Design review of an antibody Fv against a gamma-butyrobetaine hydroxylase-like domain

The starting design was an antibody Fv modelled against the strands and adjoining loops of a gamma-butyrobetaine hydroxylase-like N-terminal domain-containing protein from Verrucomicrobiota. All structures were computer models, and the effects on binding were predicted from those models, not measured.

Target sequence: MKPTDIQIIGEEMAIKWDNGDESFVRLAKLRKACPCAGCKGEMDVMGNLYKGPDRPYKLSSFRIRTIKYVGGYAIQPTWEDDHSSGLFAFDYLRAVADSPGDE

Starting design: VH: QVQLVQSGAEVKKPGASVKVSCKASGYTFTSYAINWMRQAPGQGLEWMGFILPNNGKTTYADKFQGRVTFTLDTSISTAYMELSRLRSDDTAVYYCARDRLNDDDNSDFDIWGQGTLVTVSS VL: DVVMTQSPLSLPVTLGQPASISCRSSQSRPPYIQNNTLHWYLQKPGQSPQLLIYELSNRFSGVPDRFSGSGSGTDFTLKISRVEAEDVGVYYCMQESISSQTFGQGTKLEIK

A model of the two together, with the target as the first chain:
């Protein structure tokens, strides 16, 4: 399943999918689900977490400056706090949009 | 040396299927998406879709949905494209090309296979 | 569906003269979608396509500095400042959509 369109509407990302579904995900939720190493933490070769997620968030952390389309398989937001290292593959993007536990 | 080497030319009758191979060497196969394109004689390039070798996920261009299948054999660093229910207008050169996965700067086709001519004739 | 329209389709050029190829996308993008997902390929006679310009304006490794790309919105341009014999071939633009890739129909550059 793949997106056909993405729009930023207020504090949400609206996503249209190729099966006709539409998702609305809050930007704060999307930011907190960022899949990059900095947001998930880093592990050594033994699987030990040696650097945990390094957040406090600001208001600017929940605003998107730009979105880059990546290879037809992911999107990469640049947030207003200059964070841009998260690649959201479409299956993950859908899982985040569908998950409960909205913030 | 980074390269993609494709299988040889094929001649098929309408209604048959064709399977084109694309063998990668000189780089980490699972770090790049494999995209497929075709080019009919005297015509432009047409994107057919891609496969992600890290998880086997596929995306097909709408025109080919239901007729094309992409597969992998990661043990020999090879991608395959199979096109079914062939018609004479499927006569084309078919190309594979790579595109880097998880690269936050780059989403272009930097290395292409040499092309495989598929001729569909009665 | 995104359609990429190139012009001209045929471009005869005298050696040493400039050339310009236009590419237009049928769909505009919101301002927060980066427009740098536009690439240019050259297919020399009898060869596979090769990457020329990536992400709007970056020359791929080994591409001479006489090639430059630019554009914004739906309008994109490839320029060759001084055409050489080795530049003969078909030039394609390609735009990445969110989940698909679309080539222009090609511009055949020839020496007159």

HC and LC denote the binder's heavy and light chains, each numbered sequentially and not by an antibody scheme. HC F50, L52 and L101 gathered around target Y73. LC Y32, I33 and Q34 lay along target T66 to Y69, while LC I98 and S99 met the target's N-terminal segment. Salt bridges joined HC K57 to target D91 and LC E55 to target K68.

Round 1 changed F to E at HC position 50, where the ring had rested on target G72 and Y73. The result was a large predicted loss against the starting design. No reliable bound pose emerged, but trading an aromatic face for a carboxylate probably removed packing and put charge where water could not easily reach it.

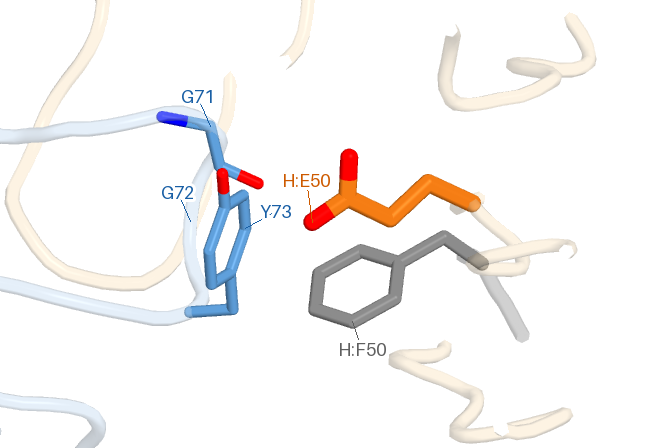
F to E at HC position 50, with the old side chain gray, the new one orange, and target G71, G72 and Y73 blue. Each close-up shows one of several predicted models, with close polar atoms joined by dashes; some don't hold up in repeat predictions, and the text doesn't count them.

Round 2 changed Y to H at LC position 32. The tyrosine had lain against target Q7 and I8 and hydrogen-bonded to the backbones of I8 and I67. Predicted binding was weaker, and the complex could not be placed with confidence. Histidine may have been too short and polar to cover the same surface.

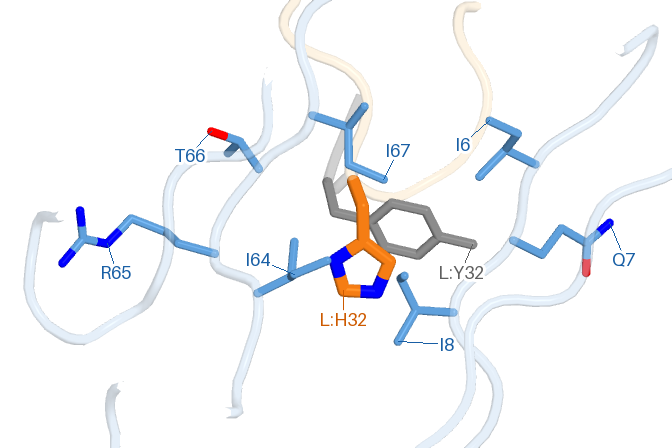
Y to H at LC position 32, with target I6 to I8 and I64 to I67.

Round 3 changed L to T at HC position 52, another residue in contact with target Y73. The calculation strongly disfavored it and left the pose uncertain. Leucine's size and shape plausibly suited the ring in a way that the shorter, more polar threonine could not match.

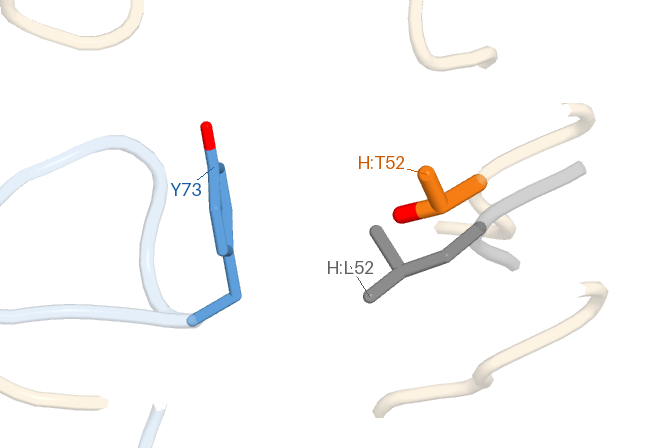
L to T at HC position 52, beside target Y73.

Round 4 changed D to G at HC position 99, in CDR-H3, where the aspartate had only grazed target G71 and Y73. This was a predicted gain and became the running best. The glycine kept a faint contact with Y73. Elsewhere HC D103 reached target L87, HC R100 came near the like-charged target K68, and LC I98 lost touch with target I75. Removing an unpaired charge, or letting the loop settle differently, may have outweighed those costs.

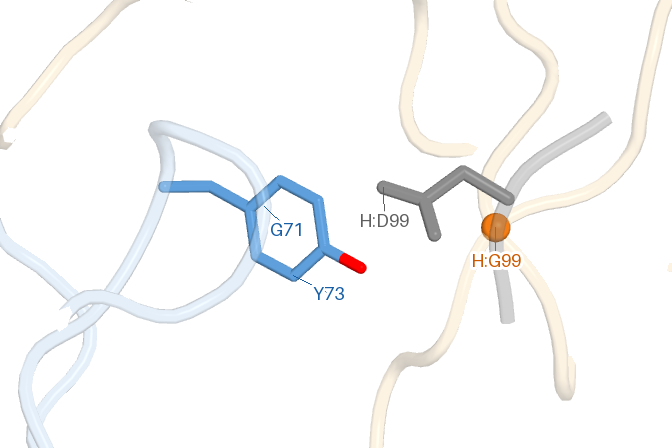
D to G at HC position 99, with target G71 and Y73.

Round 5, on that new background, changed S to G at LC position 99. The serine had touched target K2 and hydrogen-bonded to the backbone of P3. The variant was predicted to bind much more weakly. Glycine made a backbone hydrogen bond to K2 instead, and HC D103 left target L87. The bond to P3 probably helped hold this edge of the interface.

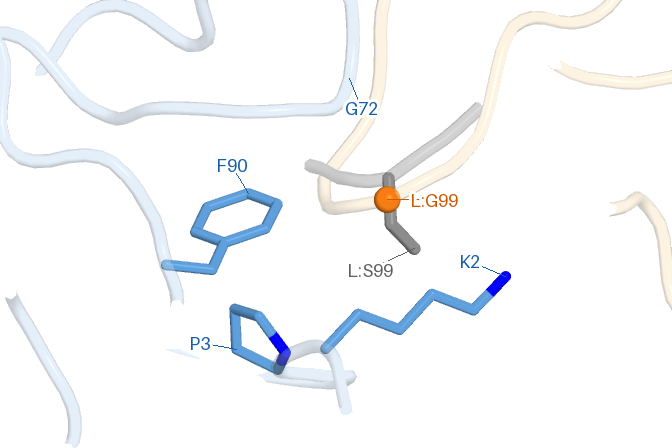
S to G at LC position 99, with target K2, P3, G72 and F90.

Round 6 changed S to Q at LC position 99, replacing the same serine beside target K2 and P3. It was predicted to be harmful, though less so than glycine. Glutamine still touched K2 but did not bond to P3. LC Y32 also lost its hydrogen bond to target I8, and packing disappeared between LC Q34 and target I67 and between HC D103 and target L87. Both replacements suggested that a short hydroxyl side chain fitted here.

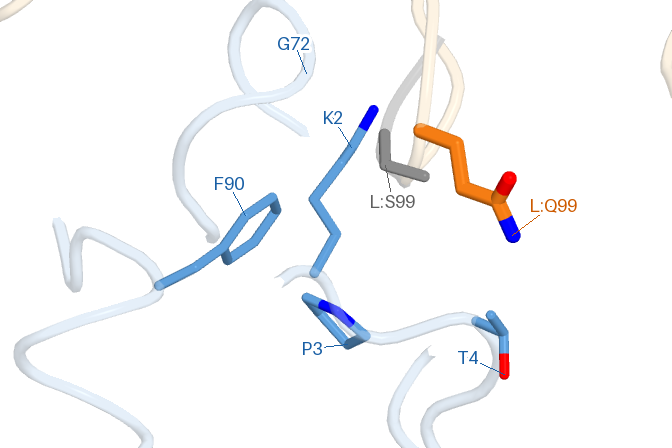
S to Q at LC position 99, with target K2 to T4, G72 and F90.

Round 7 changed I to R at LC position 33, which had nestled against target I67 and Y69. Predicted binding was far weaker, with no dependable pose to inspect. A long, charged side chain was probably a poor match for that largely nonpolar patch.

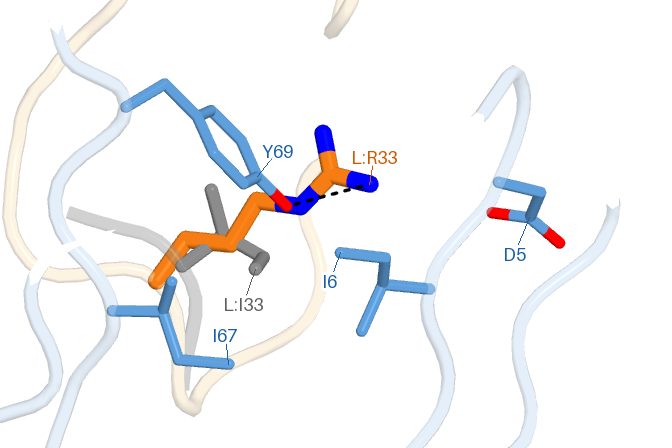
I to R at LC position 33, with target D5, I6, I67 and Y69.

Round 8 changed Q to D at LC position 34. The glutamine had lain across target T66, I67 and K68, hydrogen-bonding to T66 and pairing backbones with I67. The calculation favored the mutation, and it joined HC G99 in the running best. Aspartate kept the backbone pairing and the K68 contact but gave up T66, and HC D103 lost target L87. Negative charge near the lysine may have compensated, although no salt bridge appeared.

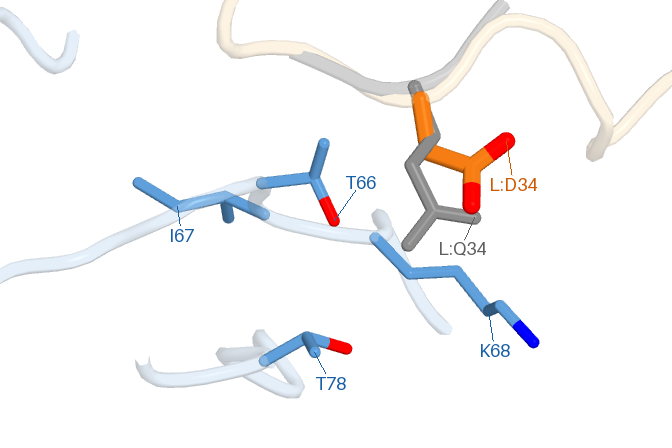
Q to D at LC position 34, with target T66, I67, K68 and T78.

Round 9 changed T to Y at HC position 59, which had just brushed target K2. A large predicted loss followed. The tyrosine actually made fuller contact with K2, so the contacts did not explain the result; its bulk may have been hard to accommodate.

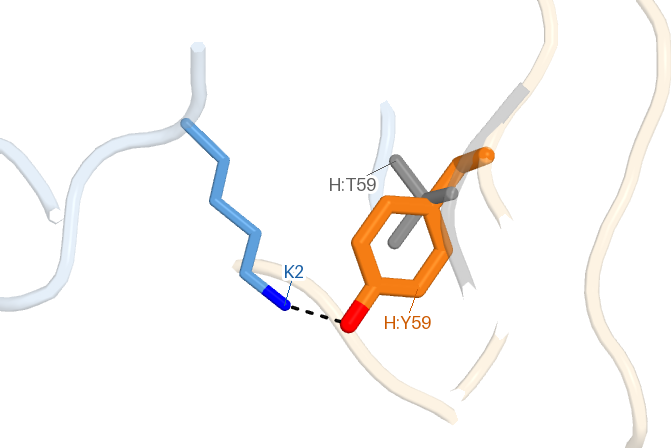
T to Y at HC position 59, beside target K2.

Round 10 changed D to L at HC position 103, then resting on target S85. Predicted binding was essentially unchanged, and the aspartate stayed. Leucine spread over target Q76, S85 and L87. HC R100 swapped its hydrogen bond with target Q76 for one with the Y69 backbone, and LC I98 exchanged target D5 for F90. These trades apparently cancelled out.

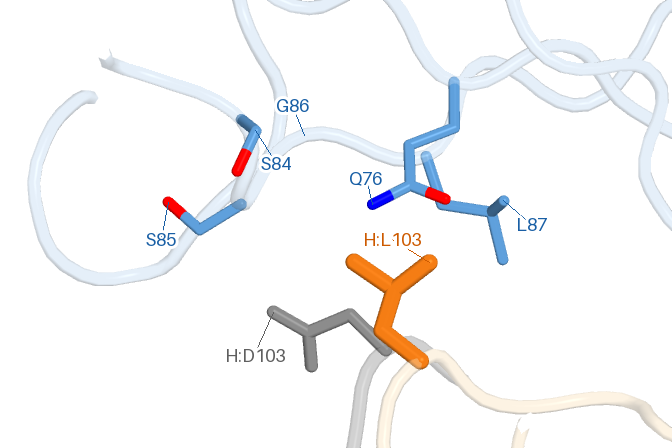
D to L at HC position 103, with target Q76 and S84 to L87.

Round 11 changed L to W at HC position 52, where leucine sat against target Y73. This design was predicted to bind far more weakly, and its pose was unresolved. Taken with the threonine result, it suggested a space suited to a medium-sized nonpolar side chain.

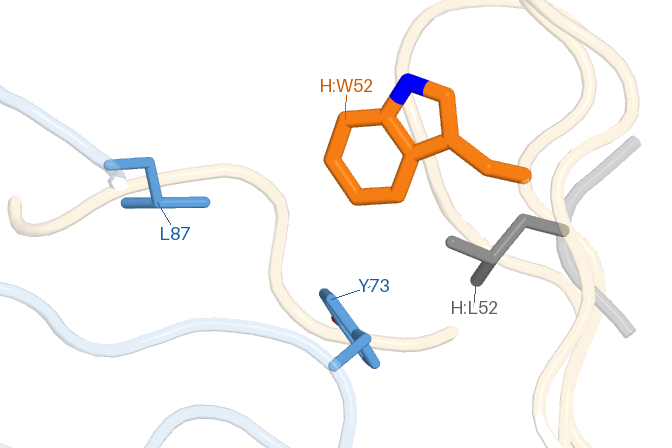
L to W at HC position 52, with target Y73 and L87.

Round 12 changed S to M at LC position 97, in marginal contact with target Y69 and G72. The mutation was predicted to be harmless but no better, and was not kept. Methionine made the same glancing contacts, so its extra length seemed to find nothing useful.

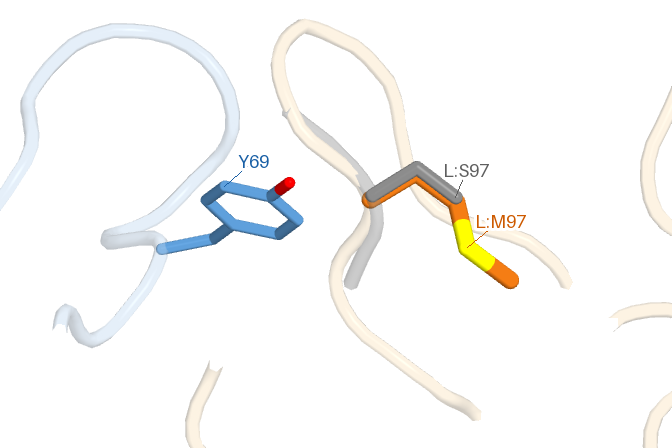
S to M at LC position 97, beside target Y69.

Round 13 changed I to K at LC position 98, which had been seated among target P3, T4, D5, I6 and Y69. It was strongly disfavored by the calculation, and no trustworthy pose remained. Despite the nearby acidic D5, this site probably needed compact nonpolar packing more than a positive charge.

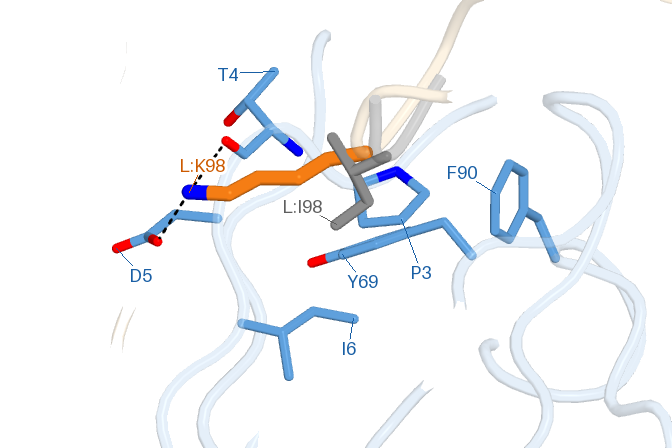
I to K at LC position 98, with target P3 to I6, Y69 and F90.

Round 14 changed R to E at HC position 100. The arginine had sat near the positive charge of target K68, leaned on V70, and hydrogen-bonded to Q76 and, through its backbone, to Y73. The reversal was a predicted loss. Only the backbone bond survived, while LC I98 traded target D5 for I75 and F90. Arginine's reach to V70 and Q76 was apparently worth more than relief from repulsion.

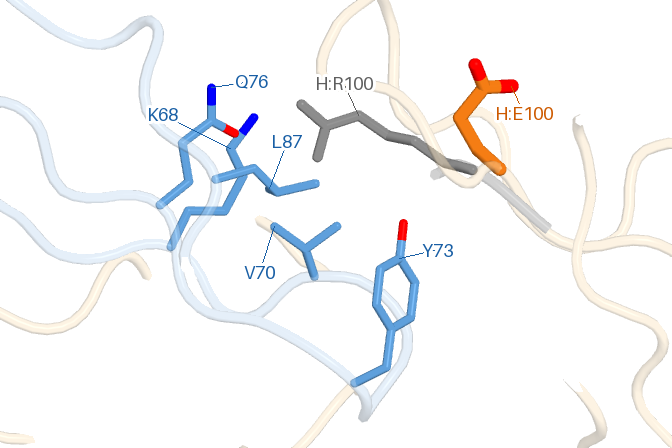
R to E at HC position 100, with target K68, V70, Y73, Q76 and L87.

Round 15 changed R to Q at LC position 29, which had lain against target Y69. The calculation found little difference, so arginine was retained. Glutamine only skimmed Y69, but LC Y32 gained a hydrogen bond to the backbone of target I6, perhaps offsetting the reduced contact.

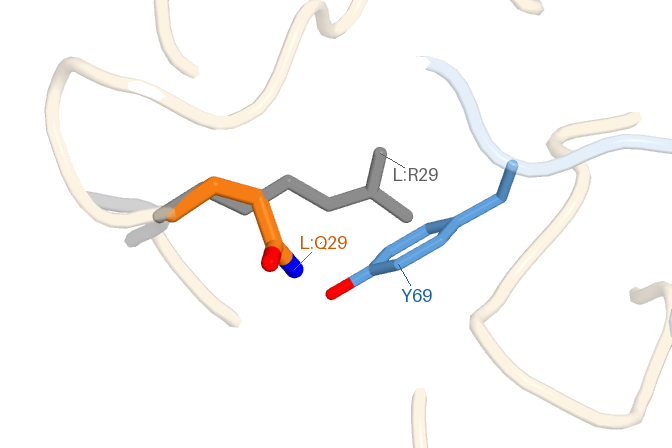
R to Q at LC position 29, beside target Y69.

Round 16 changed T to W at HC position 59, the threonine lightly touching target K2. Predicted binding was much weaker, and the model gave no convincing placement. As with tyrosine, a large ring may have crowded the target's N-terminus.

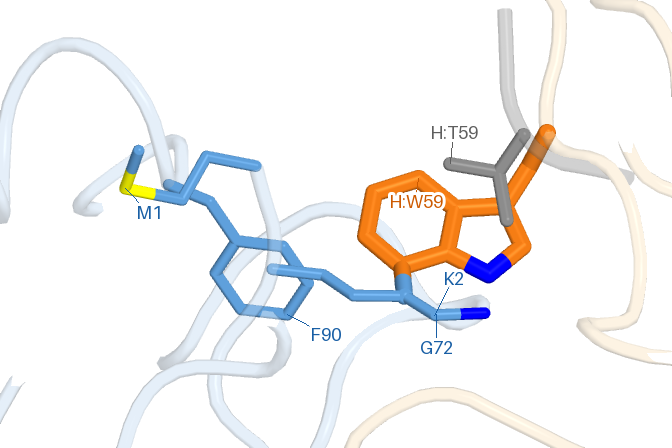
T to W at HC position 59, with target M1, K2, G72 and F90.

Round 17 changed A to L at HC position 33, where alanine had abutted target Y73. The mutation was predicted to be harmful. Leucine still met Y73 and gained no new partner, which hinted that the space around the ring was already filled.

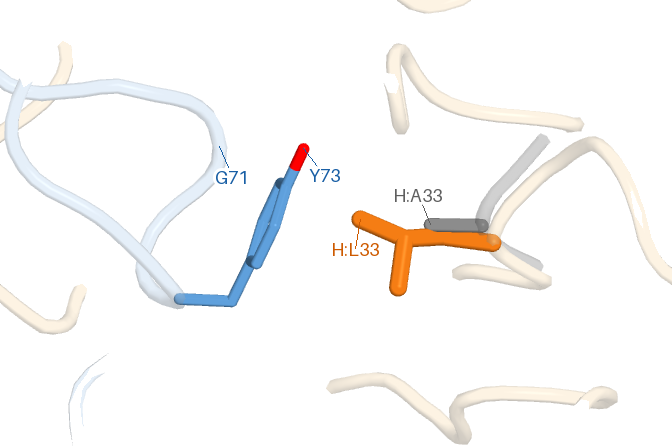
A to L at HC position 33, with target G71 and Y73.

Round 18 changed T to Q at LC position 37, which had contacted target K68. The variant was predicted to bind more tightly and became the running best. Glutamine touched both K68 and Y69 and hydrogen-bonded to the Y69 backbone. HC N106 gained a hydrogen bond to target K68, the HC D103 backbone gained one to target Q76, and HC R100 no longer sat close to K68. The longer amide probably reached a backbone group that threonine could not, and may have helped reposition the lysine.

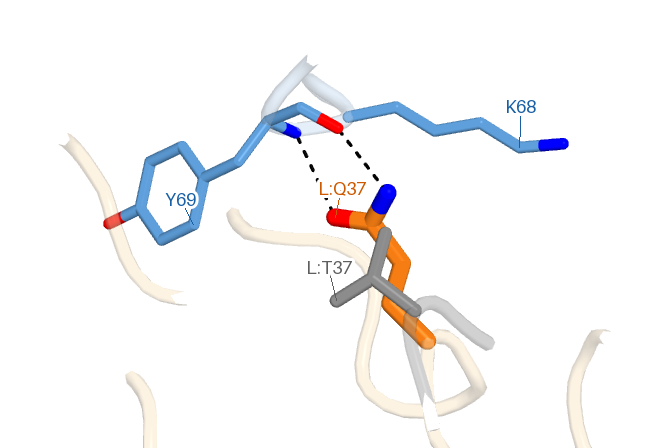
T to Q at LC position 37, with target K68 and Y69.

The best design overall carried D to G at HC position 99, Q to D at LC position 34 and T to Q at LC position 37. Together they gave a large predicted gain over the start, with a confidently modelled interface.

Final design: VH: QVQLVQSGAEVKKPGASVKVSCKASGYTFTSYAINWMRQAPGQGLEWMGFILPNNGKTTYADKFQGRVTFTLDTSISTAYMELSRLRSDDTAVYYCARGRLNDDDNSDFDIWGQGTLVTVSS VL: DVVMTQSPLSLPVTLGQPASISCRSSQSRPPYIDNNQLHWYLQKPGQSPQLLIYELSNRFSGVPDRFSGSGSGTDFTLKISRVEAEDVGVYYCMQESISSQTFGQGTKLEIK

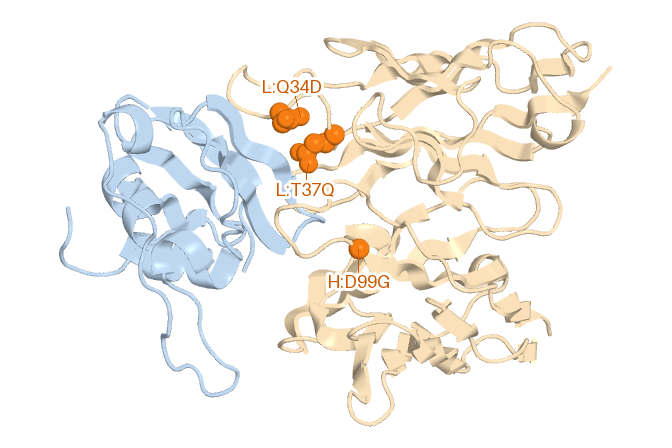
The final complex, with the target pale blue, the binder pale orange, and side chains that differ from the start as orange spheres.

The predictions favored a closely fitted nonpolar surround for target Y73: an aromatic ring at HC 50, a medium aliphatic side chain at HC 52 and a small one at HC 33, with glycine preferred to aspartate at HC 99. They also favored isoleucine at LC 33 and LC 98, tyrosine at LC 32 against target Q7 and I8, and serine at LC 99 near the target's N-terminus. Around target K68 and Y69 they preferred polar partners, with an acid at LC 34 and an amide long enough to reach the backbone at LC 37, while arginine at HC 100 spanned target V70 and Q76.

The changes to avoid, by these predictions, were charges at HC 50, LC 33 or LC 98, added bulk at HC 33, 52 or 59, and charge reversal at HC 100. HC 103, LC 29 and LC 97 each tolerated the one replacement tried. More contact alone did not ensure stronger predicted binding; the size and chemistry of each side chain had to suit its site.